Q: What surface of the target, an Enterobacterales antitoxin, does this nanobody cover?

A: It covers a helix with an exposed phenylalanine, the acidic loop that follows, and a neighbouring stretch carrying a tryptophan and a methionine. All structures and binding effects here are computed predictions, with no laboratory measurements behind them.

Q: The target sequence is: MTIMKTKYIVIIQRAWRNDSGIGIIYSSDQIGFDKRDKAIAHGFKLGEGDDFNIGVLVNDRLVSIDWMNKPVDTEPHVLREAEEQLCLI

The starting nanobody is: QVQLVESGGGLVQAGGSLRLSCTASGRTYSIEATAWFRQAPGKEREFLATVIWDSGSTYYMDSVKGRFTISRDKGKNTVYLQMDSLKPEDTAVYYCTARVGEYRGKNYWGQGTQVTVSS

Predicted structure:
């Protein structure tokens, strides 16, 4: 029986734009929580009142980026880019 | 739109207590979490405590743990901050905020209420 280990991290996303293109910068202190509610509380501290998202990790891989409890990004290429920027892989 | 209105601030002597209230109005059906912040003159805004709307779970910063209690009344769309054992360094403008929305929500902020603790 495989046990799935779910953790929640705070992710802050910022858009960038210049003459070369556009994109998203992902940042996180990567502190993982076993409960979504704890991650939300941490998001208030980390973001100092700015908007934040919740990254959902399953077995150390990012499976979604959520607003509150609803996924807003689940596309594999988006999640992989976020993982690379956050040095999760 | 959600509007947040804080009340209950005032002047109190050190060691005293105050209870702040923050009432949400407007499109409040999607509140997920509420929090209190404070800002003293010349300082950055400081997170104090949060309550998760549905579960009622609370989280506190160490600077206020044991002295402040956050709570909410879902029926009144109101969040409270009970502040006990107040110190002059608690003097600040206190703000409530709420995370609202089902898909891509927004943090809404109150106007703030002044708390002044004299020695």
């Amino acid at each position: 029986m495989t046990i799935m280990k779910t953790k929640y991290i705070v992710i802050i996303q910022r858009a960038w734009r210049n003459d070369s293109g556009i994109g998203i910068i992902y940042s996180s202190d990567q502190i993982g929580f076993d409960k979504r509610d704890k991650a939300i509380a941490h998001g208030f501290k980390l973001g100092e009142g700015d908007d934040f998202n919740i990254g959902v990790l399953v077995n150390d891989r990012l499976v979604s980026i959520d607003w509150m409890n609803k996924p807003v990004d689940t596309e594999p290429h988006v999640l992989r880019e976020a993982e690379e920027q956050l040095c999760l892989i | 739109q959600v509007q947040l209105v804080e009340s209950g601030g005032g002047l109190v002597q050190a060691g005293g207590s105050l209870r702040l209230s923050c009432t949400a109005s407007g499109r409040t059906y999607s509140i997920e979490a509420t929090a209190w912040f404070r800002q003293a003159p010349g300082k950055e805004r400081e997170f104090l405590a949060t309550v998760i709307w549905d579960s009622g779970s609370t989280y506190y910063m160490d600077s206020v743990k044991g002295r402040f209690t956050i709570s909410r009344d879902k029926g009144k769309n109101t969040v409270y901050l009970q502040m006990d054992s107040l110190k002059p360094e608690d003097t600040a403008v206190y703000y409530c905020t709420a995370r609202v929305g089902e898909y891509r929500g927004k943090n809404y902020w109150g106007q703030g209420t002044q708390v002044t603790v004299s020695s």

With residues numbered sequentially along each chain, not by an antibody scheme, how do the two meet?

A: The binder's A33, A35, F37, F47, T50 and R99 surround the target's F44. CDR2 lies against the helix at target D37 to A41. CDR3 reaches the target's acidic loop at G49 to D51, its W67 and M68, and its V72 and D73.

Q: Each round makes swaps in the binder and is compared with the template, the best design so far. What does G101I in CDR3 do?

A: It is predicted to bind worse. The glycine only grazes the target's W67, while the isoleucine finds no stable contact and the binder adopts a different pose. The branched side chain may alter the shape of the loop. The starting design remains the template.

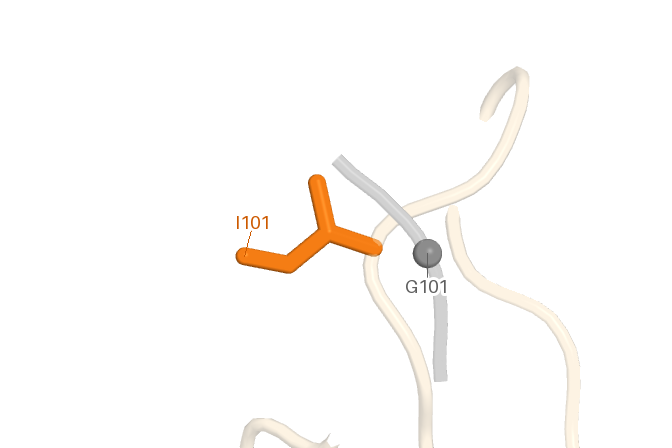
G101I, with the old binder overlaid on the new pose and no target residue near enough to draw; close-ups show old side chains in gray, new ones in orange and target residues in blue. Here and below, any dashes link polar atoms that lie close in one sampled model; the text goes by what most predictions agree on, which may be fewer bonds.

Q: What about R99P+K106R, both in CDR3?

A: The pair is superior by the score and becomes the template. The binder's R99 rests against target F44, F52, W67 and M68 and hydrogen-bonds to the F52 backbone. Proline gives up F52 but keeps the others. At binder position 106, lysine and arginine alike only brush target D51 and W67. Proline may stiffen the loop and suit this nonpolar patch better than a charge, but neither swap can be credited alone.

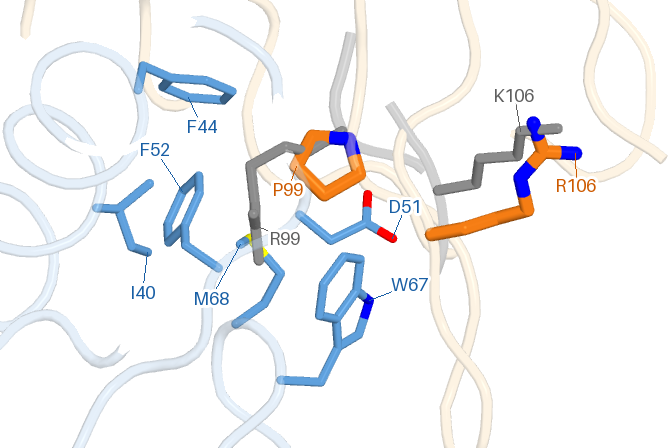
R99P+K106R beside the target's I40, F44, D51, F52, W67 and M68.

Q: How does G101D fare?

A: It is predicted to diminish binding sharply, so it is dropped. In this template, the binder's G101 makes a backbone hydrogen bond to target W67, whereas aspartate hardly reaches that residue. Binder E102 also loses target K70, and binder N107 loses its bond to the target's D50 backbone, suggesting that the disturbance spreads along CDR3.

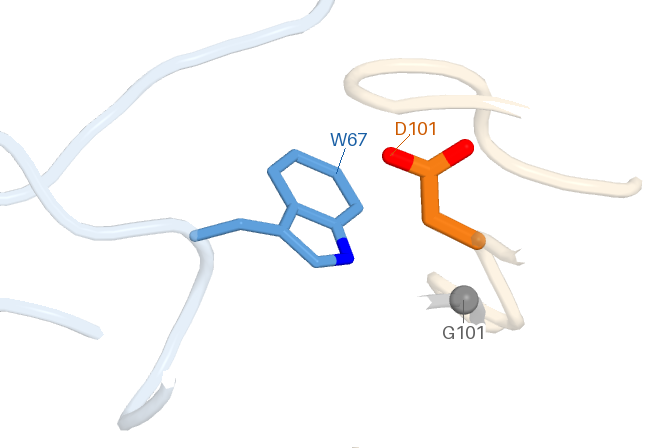
G101D next to the target's W67.

Q: And Y59T+T97R, in CDR2 and at the base of CDR3?

A: That variant is far inferior by the score and is set aside. The binder's Y59 lies across target D37, K38 and A41, and its T97 is at the edge of target F44. After the swaps, no reliable pose emerges. Losing the ring's coverage of the helix could be responsible, as could crowding an arginine in near F44.

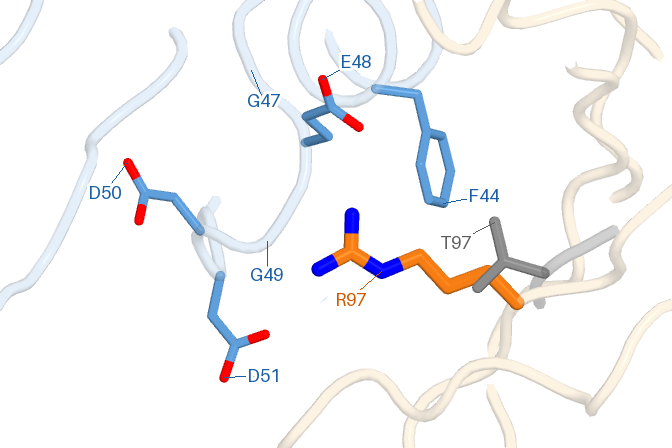
T97R with the target's F44 and the stretch from G47 to D51.

Q: What happens with P99I?

A: Predicted binding is much worse, and the proline stays. It nestles against target F44, W67 and M68, but the isoleucine variant cannot be placed with confidence. Being nonpolar is evidently not enough. Since arginine also fits here, isoleucine's branching close to the backbone may be the difficulty.

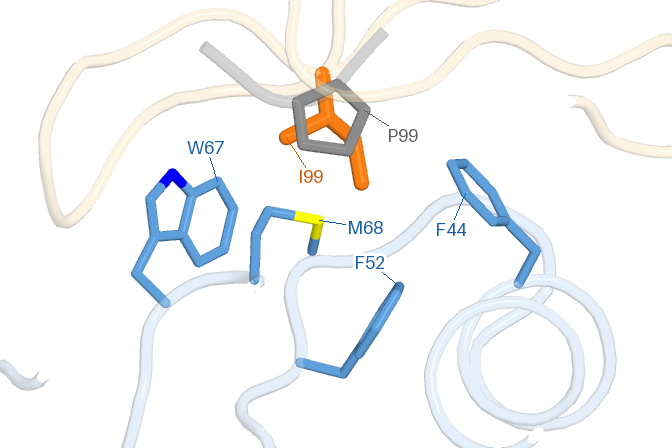
P99I among the target's F44, F52, W67 and M68.

Q: What does G101P do?

A: It is predicted to diminish binding greatly and is not kept. The glycine's backbone bonds to target W67, while the proline variant has no dependable pose. Proline lacks a backbone NH and restricts the chain's angles, either of which could upset this part of the loop.

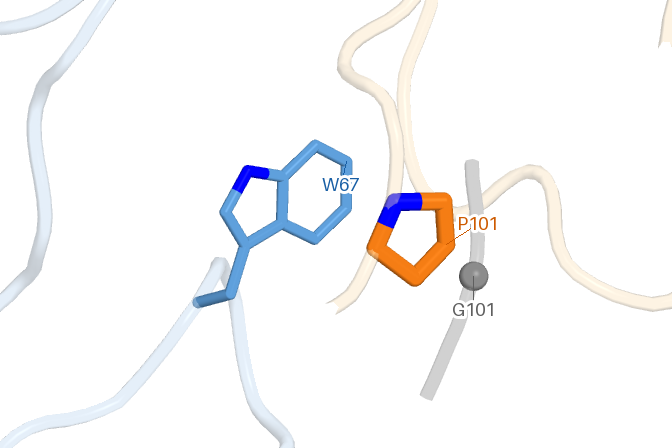
G101P alongside the target's W67.

Q: How about A35L+S57E, in CDR1 and CDR2?

A: The pair is far inferior by the score, leaving the template unchanged. The binder's A35 sits against target F44, and its S57 just skims target D37. The variant's placement is uncertain. Leucine could crowd the phenylalanine and glutamate could repel the aspartate, but this round cannot separate the two.

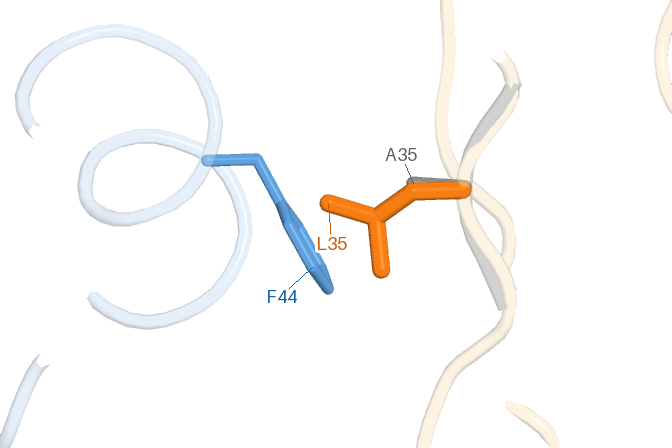
A35L near the target's F44, with the variant overlaid on the earlier design's pose.

Q: What comes of S57R+Y103R, in CDR2 and CDR3?

A: It is predicted to bind much worse and is discarded. The binder's S57 and Y103 make only glancing contact with target D37 and V72, respectively. Arginines might seem suited to this acidic target, yet no trustworthy pose results, and those faint contacts do not explain why.

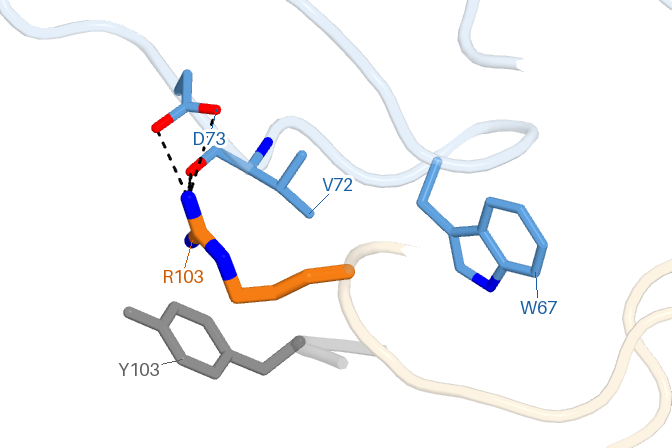
Y103R with the target's W67, V72 and D73.

Q: And S57D by itself?

A: By the score it is far inferior, so serine stays. The serine lies at the fringe of target D37, and aspartate leaves the binder without a convincing pose. Repulsion is possible, but the arginine-containing variant also fares badly. A small neutral residue may simply suit CDR2 here, though only aspartate is tested alone.

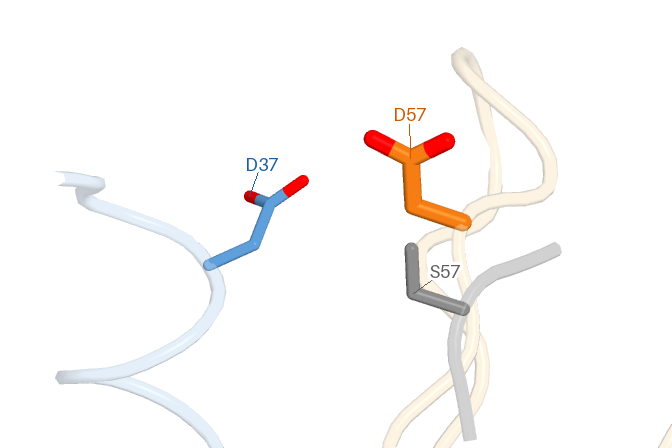
S57D beside the target's D37.

Q: What does E32Y in CDR1 do?

A: It is predicted to boost binding and joins the template. The glutamate touches target M68 and N69 and hydrogen-bonds to N69. Tyrosine gives up that bond but still touches both, and it extends to target I40 and D37, hydrogen-bonding to D37. Its ring and hydroxyl appear well matched to this partly nonpolar, partly acidic spot. The gain comes despite losses between binder I52 and target I40, binder S55 and target D37, and binder N107 and the target's D50 backbone.

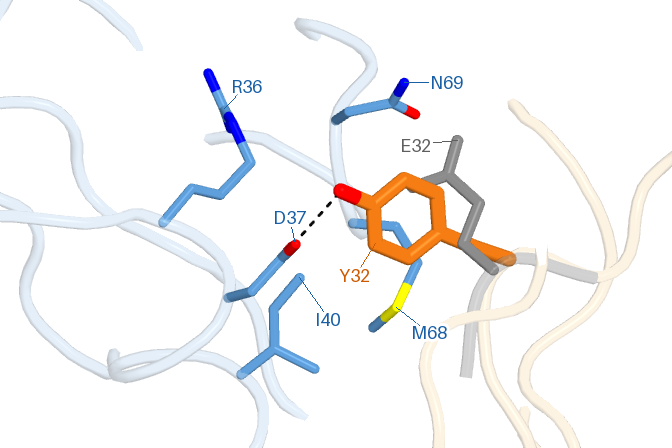
E32Y amid the target's R36, D37, I40, M68 and N69.

Q: How does N107F in CDR3 compare?

A: It is about level by the score, so the template stands. The asparagine hydrogen-bonds to the backbone of target G49, and its own backbone bonds to target D51. Phenylalanine loses both bonds and instead presses against target F44, D50, D51, F52, W67 and M68, while binder P99 loses touch with F44. The new packing may only offset what is given up.

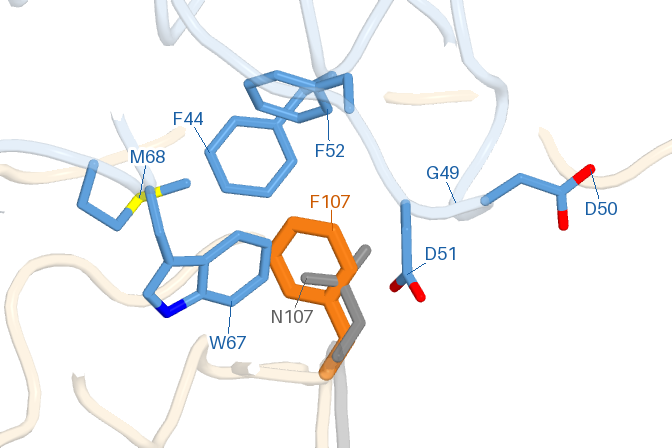
N107F with the target's F44, G49, D50, D51, F52, W67 and M68.

Q: What about T50V in CDR2?

A: Predicted binding is essentially unchanged, and threonine stays. Both residues sit against target A41 and F44. They are nearly the same shape, which suggests that fit matters more here than the hydroxyl.

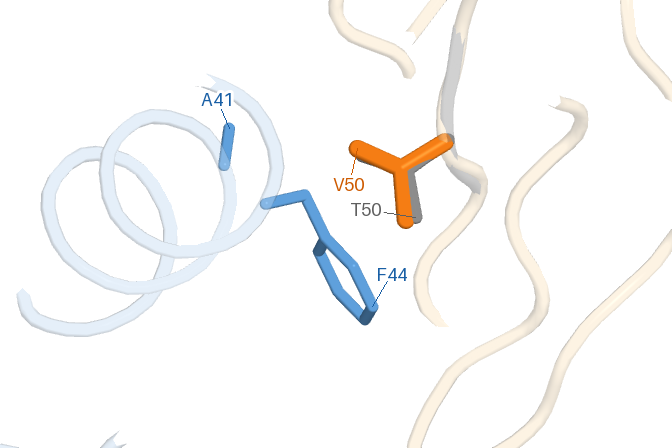
T50V against the target's A41 and F44.

Q: And N107L?

A: It is predicted to bind better and is carried forward. Leucine gives up the asparagine's bond to target G49, but it keeps the backbone bond to target D51 and tucks against target F44 and W67. Binder P99 again loses F44. Unlike phenylalanine, leucine adds nonpolar contact while preserving the D51 bond, which plausibly accounts for the difference.

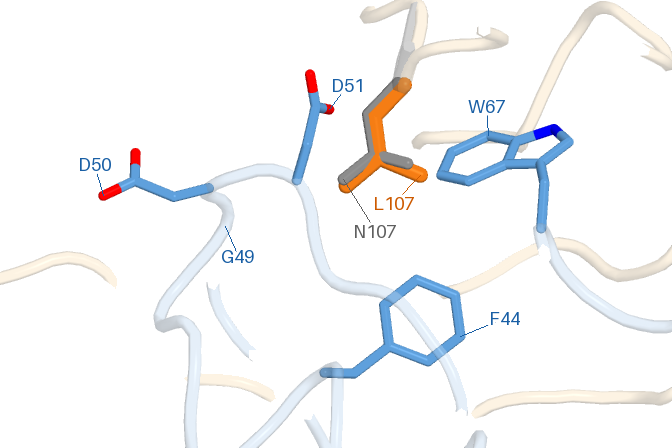
N107L with the target's F44, G49, D50, D51 and W67.

Q: What does G101V+E102D do in CDR3?

A: It scores about the same and is not adopted. Valine trades the glycine's backbone bond to target W67 for packing against target M68 and K70. The binder's E102 only skirts target W67, K70 and V72, whereas D102 bonds to K70 through its backbone. Binder V100 takes over the W67 bond and P99 regains target F44, but binder L107 loses both F44 and its bond to target D51. Glycine is therefore replaceable in this setting, perhaps because the loop finds compensating contacts.

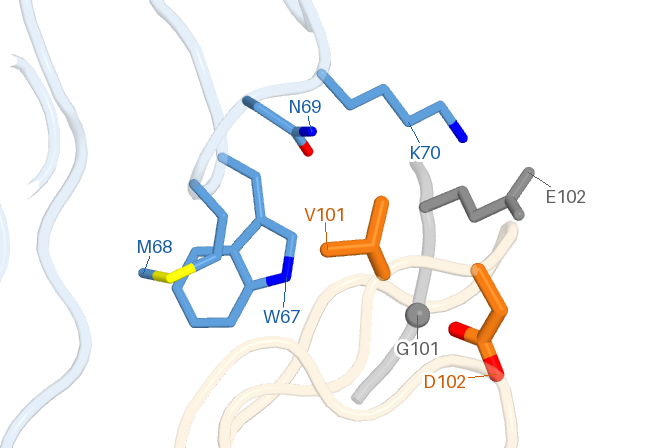
G101V+E102D along the target's W67, M68, N69 and K70.

Q: How does V100I in CDR3 fare?

A: It makes no appreciable difference to predicted binding, so valine remains. Either side chain merely grazes target W67, and the extra carbon seems to have little to press against.

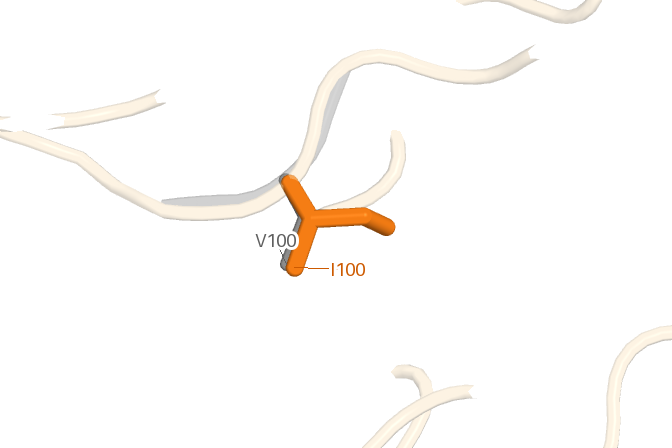
V100I, with no target residue near enough to draw.

Q: What about V100K+E102Y?

A: The pair is predicted to diminish binding severely and is left out. Lysine makes a backbone bond to target W67, which valine only brushes. Tyrosine stays marginally in touch with W67 but loses the glutamate's faint contacts with target K70 and V72. Binder L107 also loses its bond to target D51. That may contribute, but other variants lose it without a penalty, so the contacts do not fully explain the drop.

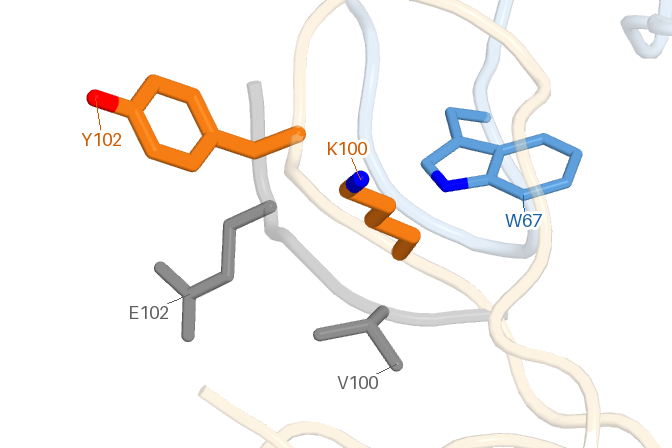
V100K+E102Y near the target's W67.

Q: And G105I+R106N, also in CDR3?

A: It is far inferior by the score, and the template holds. The glycine scarcely meets target W67, while isoleucine lies against target D51, F52, N53 and W67. Asparagine, like the arginine, only skims D51 and W67. The added contact does not explain the result. The loop may need the glycine's flexibility, or a positive charge near the acidic residues.

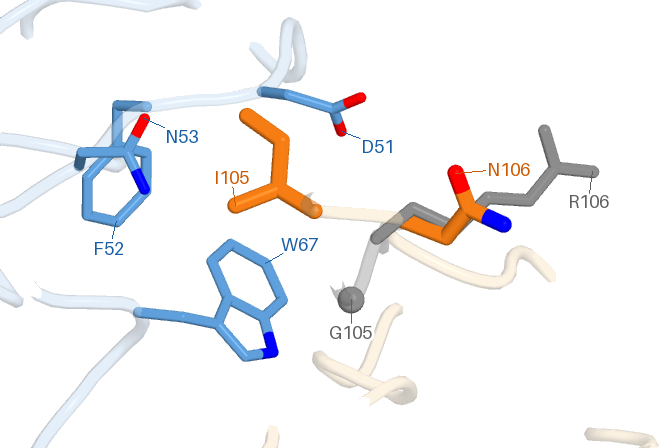
G105I+R106N beside the target's D51, F52, N53 and W67.

Q: Which design is best overall?

A: It is the one carrying E32Y+R99P+K106R+N107L. It is predicted to bind far better than the start, and its modelled interface is confident.

Its sequence is: QVQLVESGGGLVQAGGSLRLSCTASGRTYSIYATAWFRQAPGKEREFLATVIWDSGSTYYMDSVKGRFTISRDKGKNTVYLQMDSLKPEDTAVYYCTAPVGEYRGRLYWGQGTQVTVSS

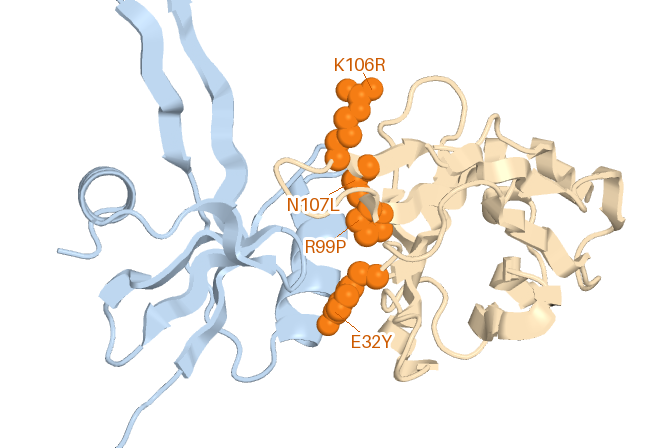
The whole final complex, with the target in pale blue, the binder in pale orange and the side chains that differ from the start as orange spheres.

Q: What does this target want from a binder?

A: The predictions favor a close, largely nonpolar fit around the target's F44, W67 and M68. Binder A35, F37, F47 and threonine or valine at 50 enclose F44. Proline at binder position 99, introduced together with R106, covers W67 and M68. Leucine at 107 bridges F44 and W67 while keeping its backbone bond to target D51. Along the helix, the preferred design has tyrosines at 32 and 59, with the first linking target D37 and I40 to M68 and N69.

Polar contacts complete the modelled interface. Binder R45 and R104 form salt bridges with target D50 and D73, respectively, though neither is varied, and the backbone of binder G101 bonds to target W67.

The predictions argue against isoleucine at binder position 99, aspartate at 57, and isoleucine, aspartate or proline at 101. Enlarging A35 or T97, shrinking Y59 and replacing G105 also call for caution, although each appears only in a pair. Added bulk or charge is not enough in itself: the favored side chains fit the existing surface while leaving CDR3's backbone bonds to target W67 and D51 in place.